Sequence variants of a minibinder against anaerobic ribonucleoside-triphosphate reductase activating protein

The target was the anaerobic ribonucleoside-triphosphate reductase activating protein from Pseudomonadota.

Target sequence: MANLRYYYEDIVWIEVPGEISLAYQFSGCPIRCKGCHSADSWKANTGQLLSIDYFRQRLNQYNNLITCVLFMGGEWHPDELLSYLELAKEANLKTCLYTGLDQEQVPTQLLSQLDYLKTGPWIAELGGLDQATTNQRFIDMHTGALLNHLFHKQSVPFPPN

Starting minibinder sequence: VPSRYEDLSPEDRASARYGKDLLAYVLLRPNDASDDVVDRMFNFIWEEAELRERLLAIGSDARSGRASEDEYEAAVIDLFHRAPRVALRRR

Co-folded model of the target and the binder:
């Protein structure tokens, strides 16, 4: 029976640079970050259950658009999250997890199914991925390379012709 | 607006090409997104007549200089934000 509830579902293109992602934000995160902006990471019983059948339907619906599935949280139910990751891989999509954990705290079975991983709790004084001071890391899981530089604005003018 | 590229007028064809380049530039930036990702974005928009017309207008306005950089960037973001919702409305 599904335990993960999401309160946000949308197509995003900034959060995983170079990908067009179907994103889910799960409720019930056990990590209580000081100054959480969407103050409603909600209690564990808020939001809608994400069924496998519904998720499959969404992947089919967006099959011609998306290249990646982004899960914001959900690692506190690792067997359930793994089933979603495996389904995305079967659909030939890349996968990304945003977690407040450090990489070594993420269950190994999840790491093996990820193309990208964002780690680190939110610490307001250090800022997010677009700040050089951040404690957060955005990682290419195939190479281990840190990809934080992709969140920094680059000034490349669009040629008029 | 014809859905097939070869059926477009030369002006609309140029505007469609410029609009496609703008999608890549504004949304995917210098991350060197693959041609496949850019094609997916373009084709998803192009399938819906309403979105197709908006992309042509964006391309035309940008190509002619009628839209500033801030204006066409905002228009591209709004178009892509709107596109999944337009695709879902027919349900």
């Amino acid at each position: 029976m599904a335990n993960l509830r999401y309160y946000y579902e949308d197509i995003v293109w900034i959060e995983v640079p170079g990908e067009i992602s179907l994103a889910y934000q799960f409720s019930g995160c056990p990590i209580r970050c000081k100054g959480c902006h969407s103050a409603d990471s909600w209690k564990a019983n808020t939001g809608q259950l994400l069924s496998i059948d519904y998720f499959r339907q969404r992947l089919n619906q967006y099959n011609n658009l998306i290249t990646c599935v982004l899960f914001m949280g959900g690692e506190w139910h690792p067997d359930e999250l793994l089933s979603y990751l495996e389904l995305a891989k079967e659909a030939n999509l890349k996968t990304c997890l945003y977690t407040g954990l450090d990489q070594e705290q993420v269950p190994t079975q999840l790491l093996s199914q990820l193309d990208y991983l964002k780690t680190g709790p939110w610490i307001a004084e250090l800022g997010g991925l677009d700040q050089a001071t951040t404690n957060q890391r955005f990682i290419d899981m195939h190479t281990g390379a840190l990809l934080n530089h992709l969140f920094h604005k680059q000034s490349v003018p669009f040629p008029p012709n | 607006v014809p859905s097939r590229y070869e059926d477009l007028s030369p002006e609309d064809r140029a505007s469609a090409r410029y609009g496609k380049d703008l999608l890549a530039y504004v949304l995917l930036r210098p991350n060197d997104a693959s041609d496949d990702v850019v094609d997916r974005m373009f084709n998803f928009i192009w399938e819906e007549a309403e979105l197709r017309e908006r992309l042509l207008a964006i391309g035309s306005d940008a190509r002619s200089g009628r839209a500033s950089e801030d204006e066409y960037e905002a228009a591209v973001i709004d178009l892509f934000h709107r596109a999944p919702r337009v695709a879902l409305r027919r349900r």

Every structure and effect described here was predicted by computation, and none was measured.

In trial 1, the P84L variant was predicted to perform far better against the target than the starting design. Proline at this position in binder helix 4 had rested against target I11 and Y62. Leucine kept both and reached target L65 as well, probably because its longer side chain covered this hydrophobic patch more fully. The pose also shifted, bringing binder L27 and L28 onto target I20. The variant became the running best.

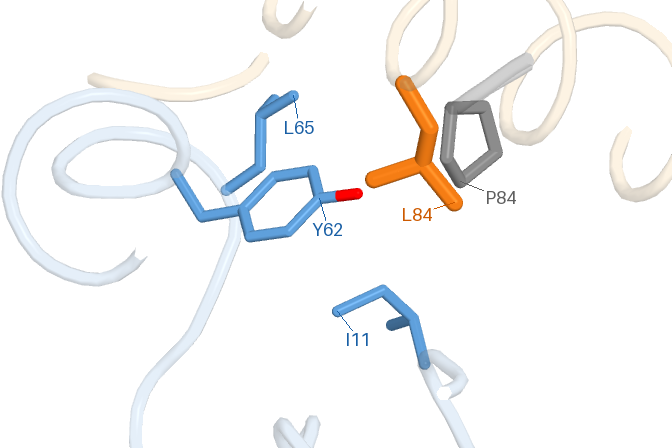
P84L with target I11, Y62 and L65, showing the old side chain in gray, the new one in orange and target residues in blue. The close-ups each come from a single predicted structure, whose polar contacts are dashed; the discussion ignores those that don't recur across predictions.

In trial 2, N31L sharply lowered predicted affinity relative to the running best and was dropped. Binder N31, at the end of helix 1, had made no consistent contact with the target, and the leucine variant could not be placed reliably. The contacts did not explain the loss.

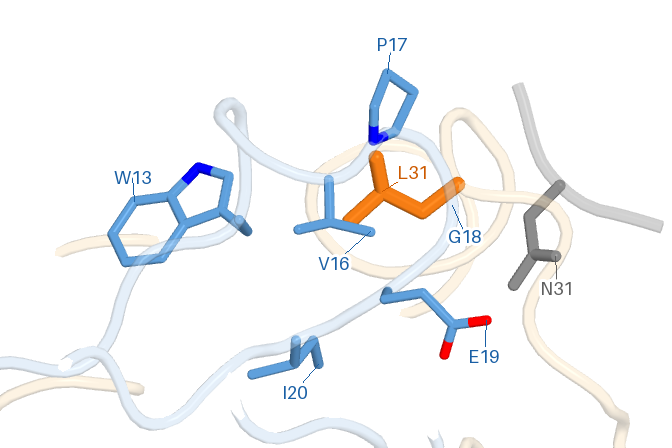
N31L laid onto the earlier design's pose, with target W13, V16, P17, G18, E19 and I20.

Swapped into the running best in trial 3, L22F/V37H/L88H impaired modelled binding. In helix 1, binder F22 added target P159 to its contact with F158, and in helix 2, binder H37 spread from target T67 to L65 and I66. In helix 4, binder H88 traded leucine's packing against target R58 and Y62 for a hydrogen bond to Y62. That trade may have been costly, but no mutation was tested alone, and none was kept.

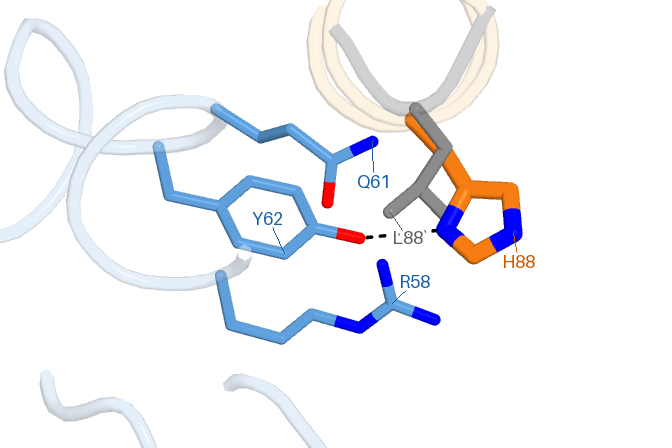
L88H with target R58, Q61 and Y62.

Engineered into the running best in trial 4, D32N/Y72T/R82A tightened predicted binding. In helix 4, binder T72 settled against target F158, which the tyrosine had only grazed. Binder loop residue N32 brushed target G18, while binder position 82 still had no lasting contact. Binder D21, L22 and Y25 also gained packing against target P159. A closer fit to the target's C-terminal tail was a plausible cause, though no single mutation could be credited. All three were carried forward.

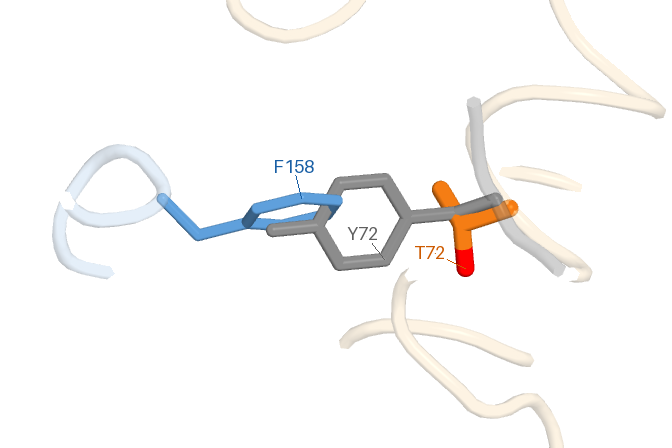
Y72T with target F158.

In trial 5, the sequence containing F80I was predicted to bind far more loosely than the running best. Binder F80, in helix 4, had spanned target I11, W13, I20 and L65, whereas isoleucine reached only W13. The smaller, branched side chain apparently could not bridge this hydrophobic surface as the ring had. Phenylalanine stayed.

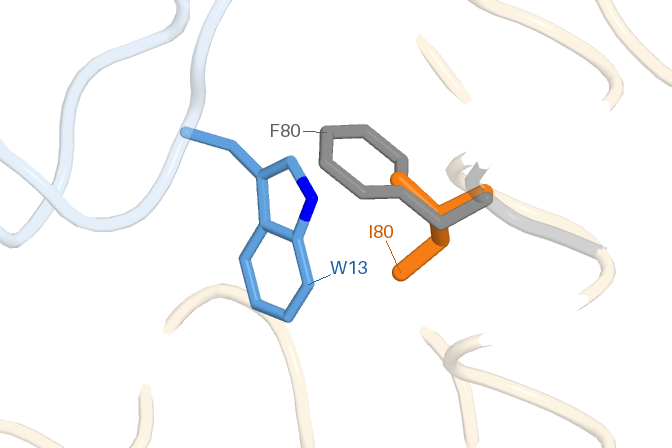
F80I with target W13, the old binder laid onto the new pose.

In trial 6, the R90A variant performed about on par with the running best in the prediction and was not adopted. Binder R90, in the C-terminal loop, had hydrogen-bonded through its backbone to target Q61. Alanine held no regular contact, which suggested that this bond contributed little.

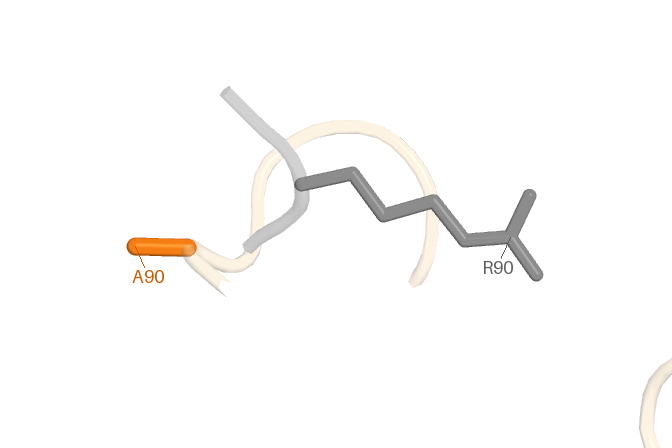
R90A, with no target residue close enough to be drawn.

With the running best as the baseline, Y18S/I77L/A83V greatly lowered computed affinity in trial 7. Binder Y18, in helix 1, had lain along target P159, P160 and N161 and hydrogen-bonded to the P159 backbone, and the short serine lost all of this. In helix 4, binder L77 stayed on target W13, and binder V83 made fuller contact with target L65. Losing the tyrosine was the most visible explanation, although it was not isolated. The set was discarded.

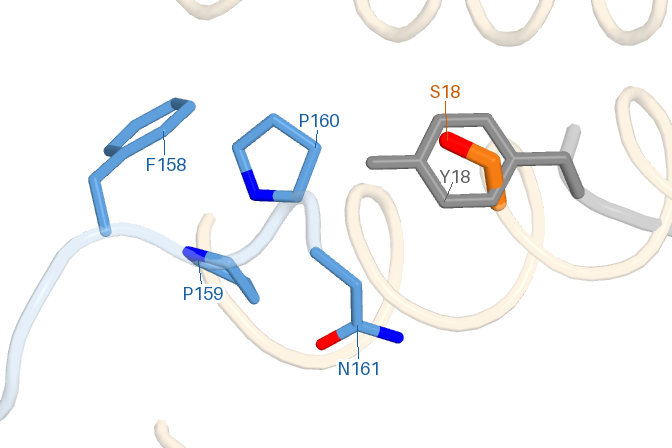
Y18S with target F158, P159, P160 and N161.

Swapped into the running best in trial 8, Y18H/R63L/H81W severely impaired predicted binding. Binder H18 still met target P159 but lost the hydrogen bond and the packing against P160 and N161. In helix 3, binder L63 added a backbone hydrogen bond to target N161, and in helix 4, binder W81 lay against target W13, which histidine had only skimmed. The reduced hold on the tail may have outweighed these additions, or the other mutations may have carried costs of their own. None was retained.

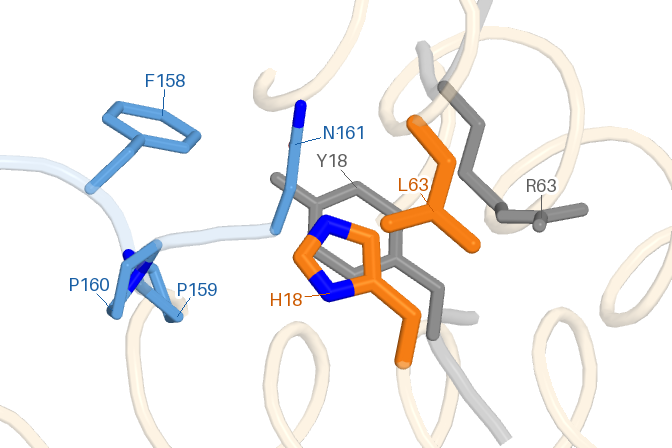
Y18H and R63L with target F158, P159, P160 and N161.

Introduced into the running best in trial 9, F80V greatly loosened modelled binding and was rejected. Like isoleucine, valine touched target W13 but gave up I11, I20 and L65. Both results suggested that hydrophobicity alone was insufficient here, and that the size and shape of the ring mattered. Both replacements are also beta-branched, which tends to suit a helix less well.

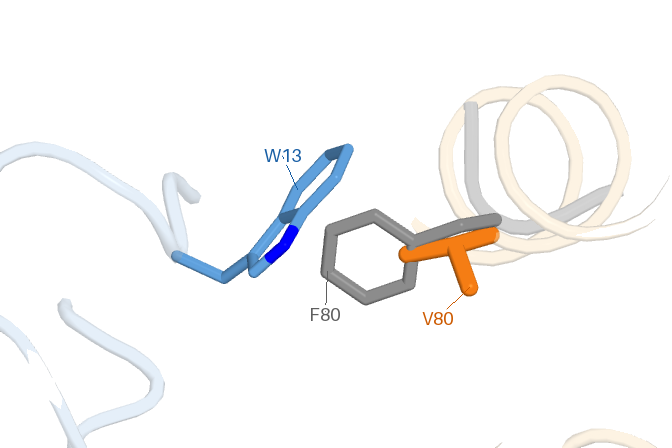
F80V with target W13, the old binder laid onto the new pose.

In trial 10, the sequence containing P30I was predicted to bind more tightly than the running best. Near the end of binder helix 1, proline had touched target V156, while isoleucine lay against target W13, I14 and K153. The larger nonpolar side chain probably suited this patch, and removing proline also restored a backbone NH. Nearby contacts rearranged, with binder V26 reaching target W13 and binder L27 leaving target I20. The gain came even though binder R29 moved close to the similarly charged target K153. P30I was carried forward.

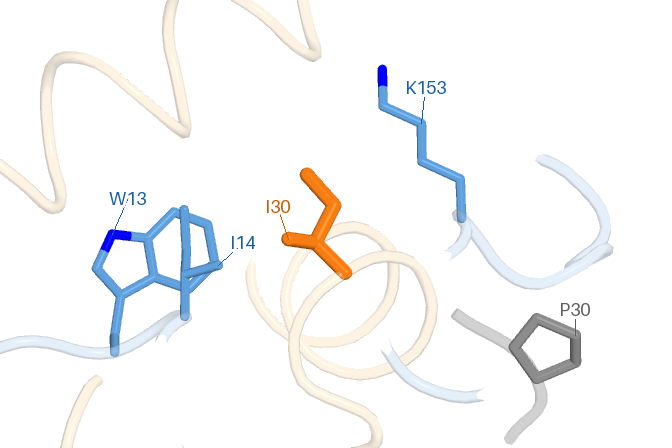
P30I with target W13, I14 and K153, the old binder laid onto the new pose.

In trial 11, the D21N variant was predicted to perform much like the running best and was not kept. Aspartate and asparagine at this position in binder helix 1 both rested against target P159. The two are similar in shape, so the contact seemed not to need a negative charge.

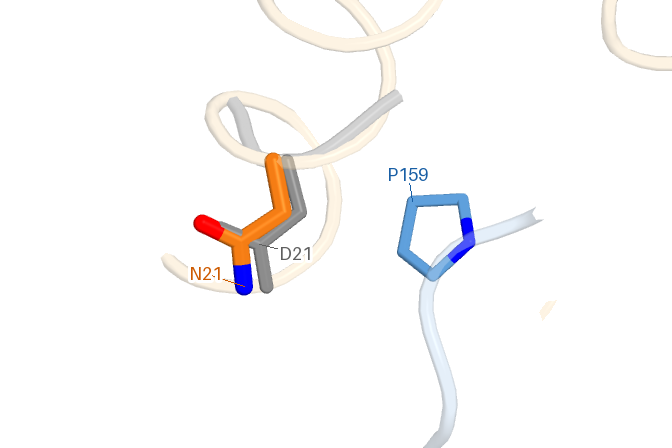
D21N with target P159.

In trial 12, A62Q kept predicted affinity near that of the running best. In binder helix 3, alanine had just reached target N161, whereas glutamine packed against target F158. Meanwhile, binder Y18 lost its hydrogen bond to target P159 and its packing against P159 and P160. The gain and losses may have cancelled out, and alanine was retained.

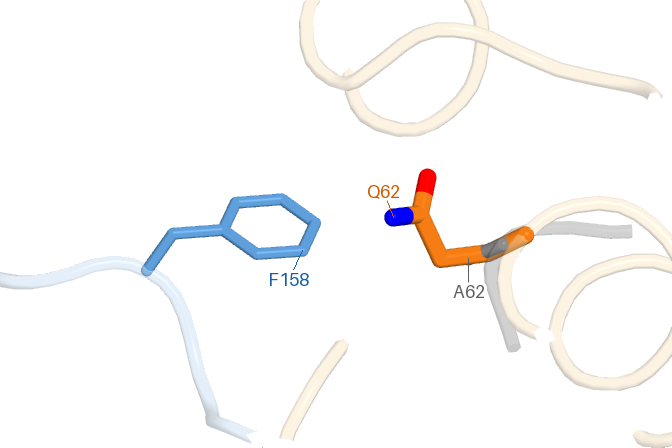
A62Q with target F158.

Swapped into the running best in trial 13, D36I did not appreciably alter modelled binding and was left out. Binder D36, in helix 2, had made only glancing contact with target T67, and isoleucine found no stable partner. A hydrophobic side chain presumably had little to bury at this edge of the interface.

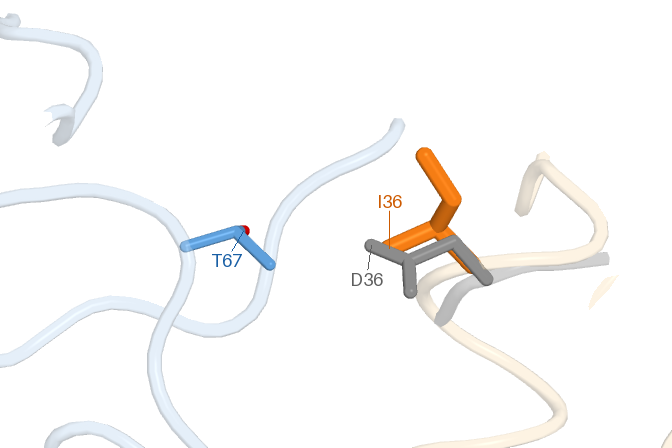
D36I with target T67.

Engineered into the running best in trial 14, Y18R/I30L/L88K loosened predicted binding. Binder R18 hydrogen-bonded to target P159, P160 and N161 but no longer packed against the two prolines. Binder L30 kept target W13 and K153 but lost I14. Binder K88 formed a salt bridge with target D10, replacing leucine's packing against target E9 and D10 and its backbone hydrogen bonds to target R58 and Y62. The new polar contacts seemingly did not repay the lost packing, though the cost could not be assigned to one mutation. The set was dropped.

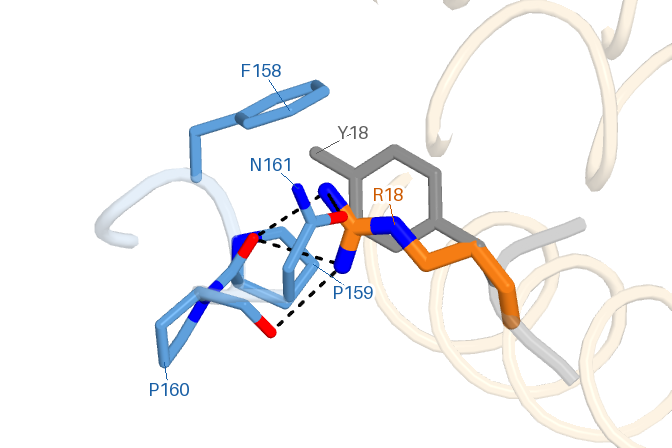
Y18R with target F158, P159, P160 and N161.

In trial 15, the sequence containing L28A was predicted to bind about as tightly as the running best. Alanine in binder helix 1 still touched target V156, and binder R29 joined it there, so the rest of the leucine side chain appeared dispensable. The running best was unchanged.

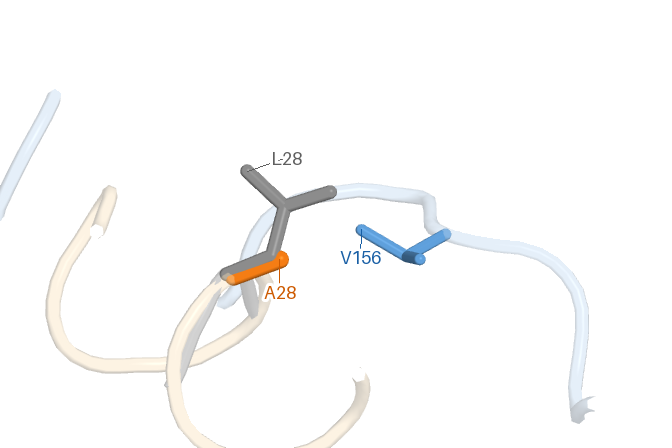
L28A with target V156.

In trial 16, N31L was tried on the updated running best and greatly lowered predicted affinity. By then, binder N31 was hydrogen-bonding to the backbone of target W13, G18 and E19. Leucine kept the packing against W13 and a backbone-to-backbone bond with G18, but had no side-chain amide to supply the other bonds. Leaving those target backbone groups without their partner was the likely cost in this pose. Asparagine stayed.

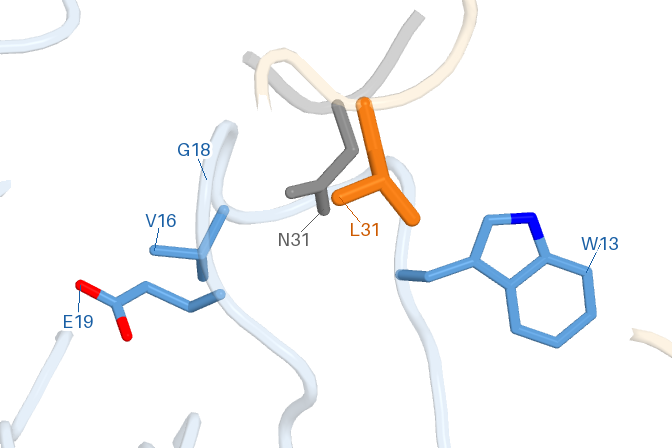
N31L with target W13, V16, G18 and E19.

Swapped into the running best in trial 17, V37H/R40Y/E69I severely impaired modelled binding and was not kept. In helix 2, binder V37 had touched target I20, while binder R40 had hydrogen-bonded to the backbone of target N63 and I66 and lain against L65 and T67. Binder E69, in helix 4, had touched target F158. The variant had no reliable placement, so its contacts were unknown. Tyrosine may have failed to replace arginine as a donor to the target backbone, but either accompanying mutation could have contributed.

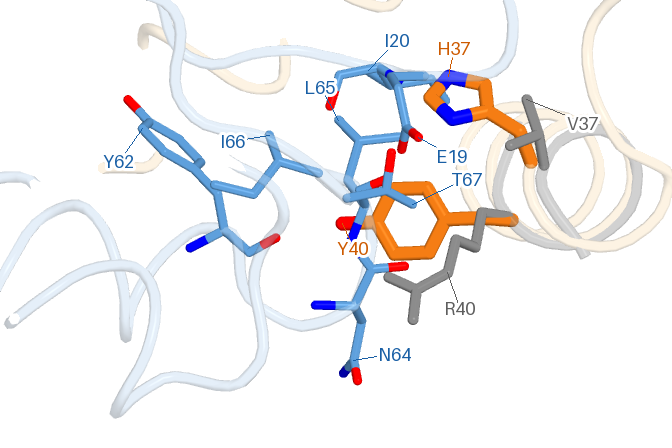
R40Y and V37H laid onto the earlier design's pose, with target E19, I20, Y62, N64, L65, I66 and T67.

The best design overall came from trial 10 and carried P30I/D32N/Y72T/R82A/P84L. It was predicted to bind far better than the starting design, with a confidently modelled interface.

Final sequence: VPSRYEDLSPEDRASARYGKDLLAYVLLRINNASDDVVDRMFNFIWEEAELRERLLAIGSDARSGRASEDETEAAVIDLFHAALRVALRRR

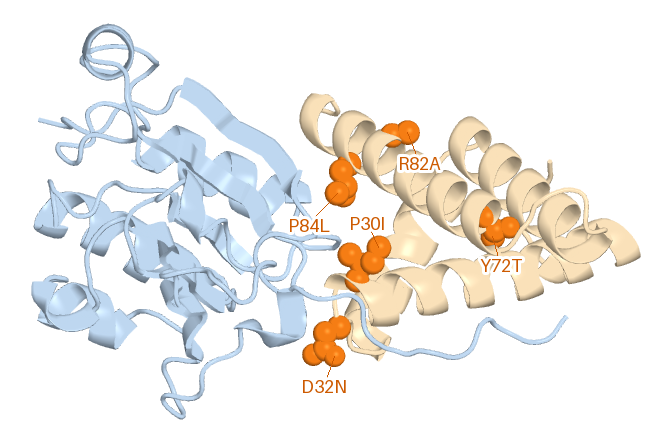
The whole final complex, with the target in pale blue, the binder in pale orange and side chains that differ from the start as orange spheres.

Taken together, the predictions favored broad hydrophobic cover of target I11 through I14, centered on W13. On the binder, this meant leucine at 84 and isoleucine at 30 in place of prolines, along with phenylalanine at 80, although that position was tested before its contacts narrowed to target W13. They also favored asparagine at binder 31, where its amide could bond to the target backbone. Along the target's tail, binder Y18, L22, Y25 and T72 packed around target F158 and P159. The case for tyrosine at binder 18, arginine at 40 and leucine at 88 was less certain, because each was changed only alongside other mutations.

The predictions disfavored smaller branched side chains at binder 80, leucine at 31, and combinations that exchanged packing for polar contacts. The single mutations tried at binder 21, 28, 36, 62 and 90 made little predicted difference.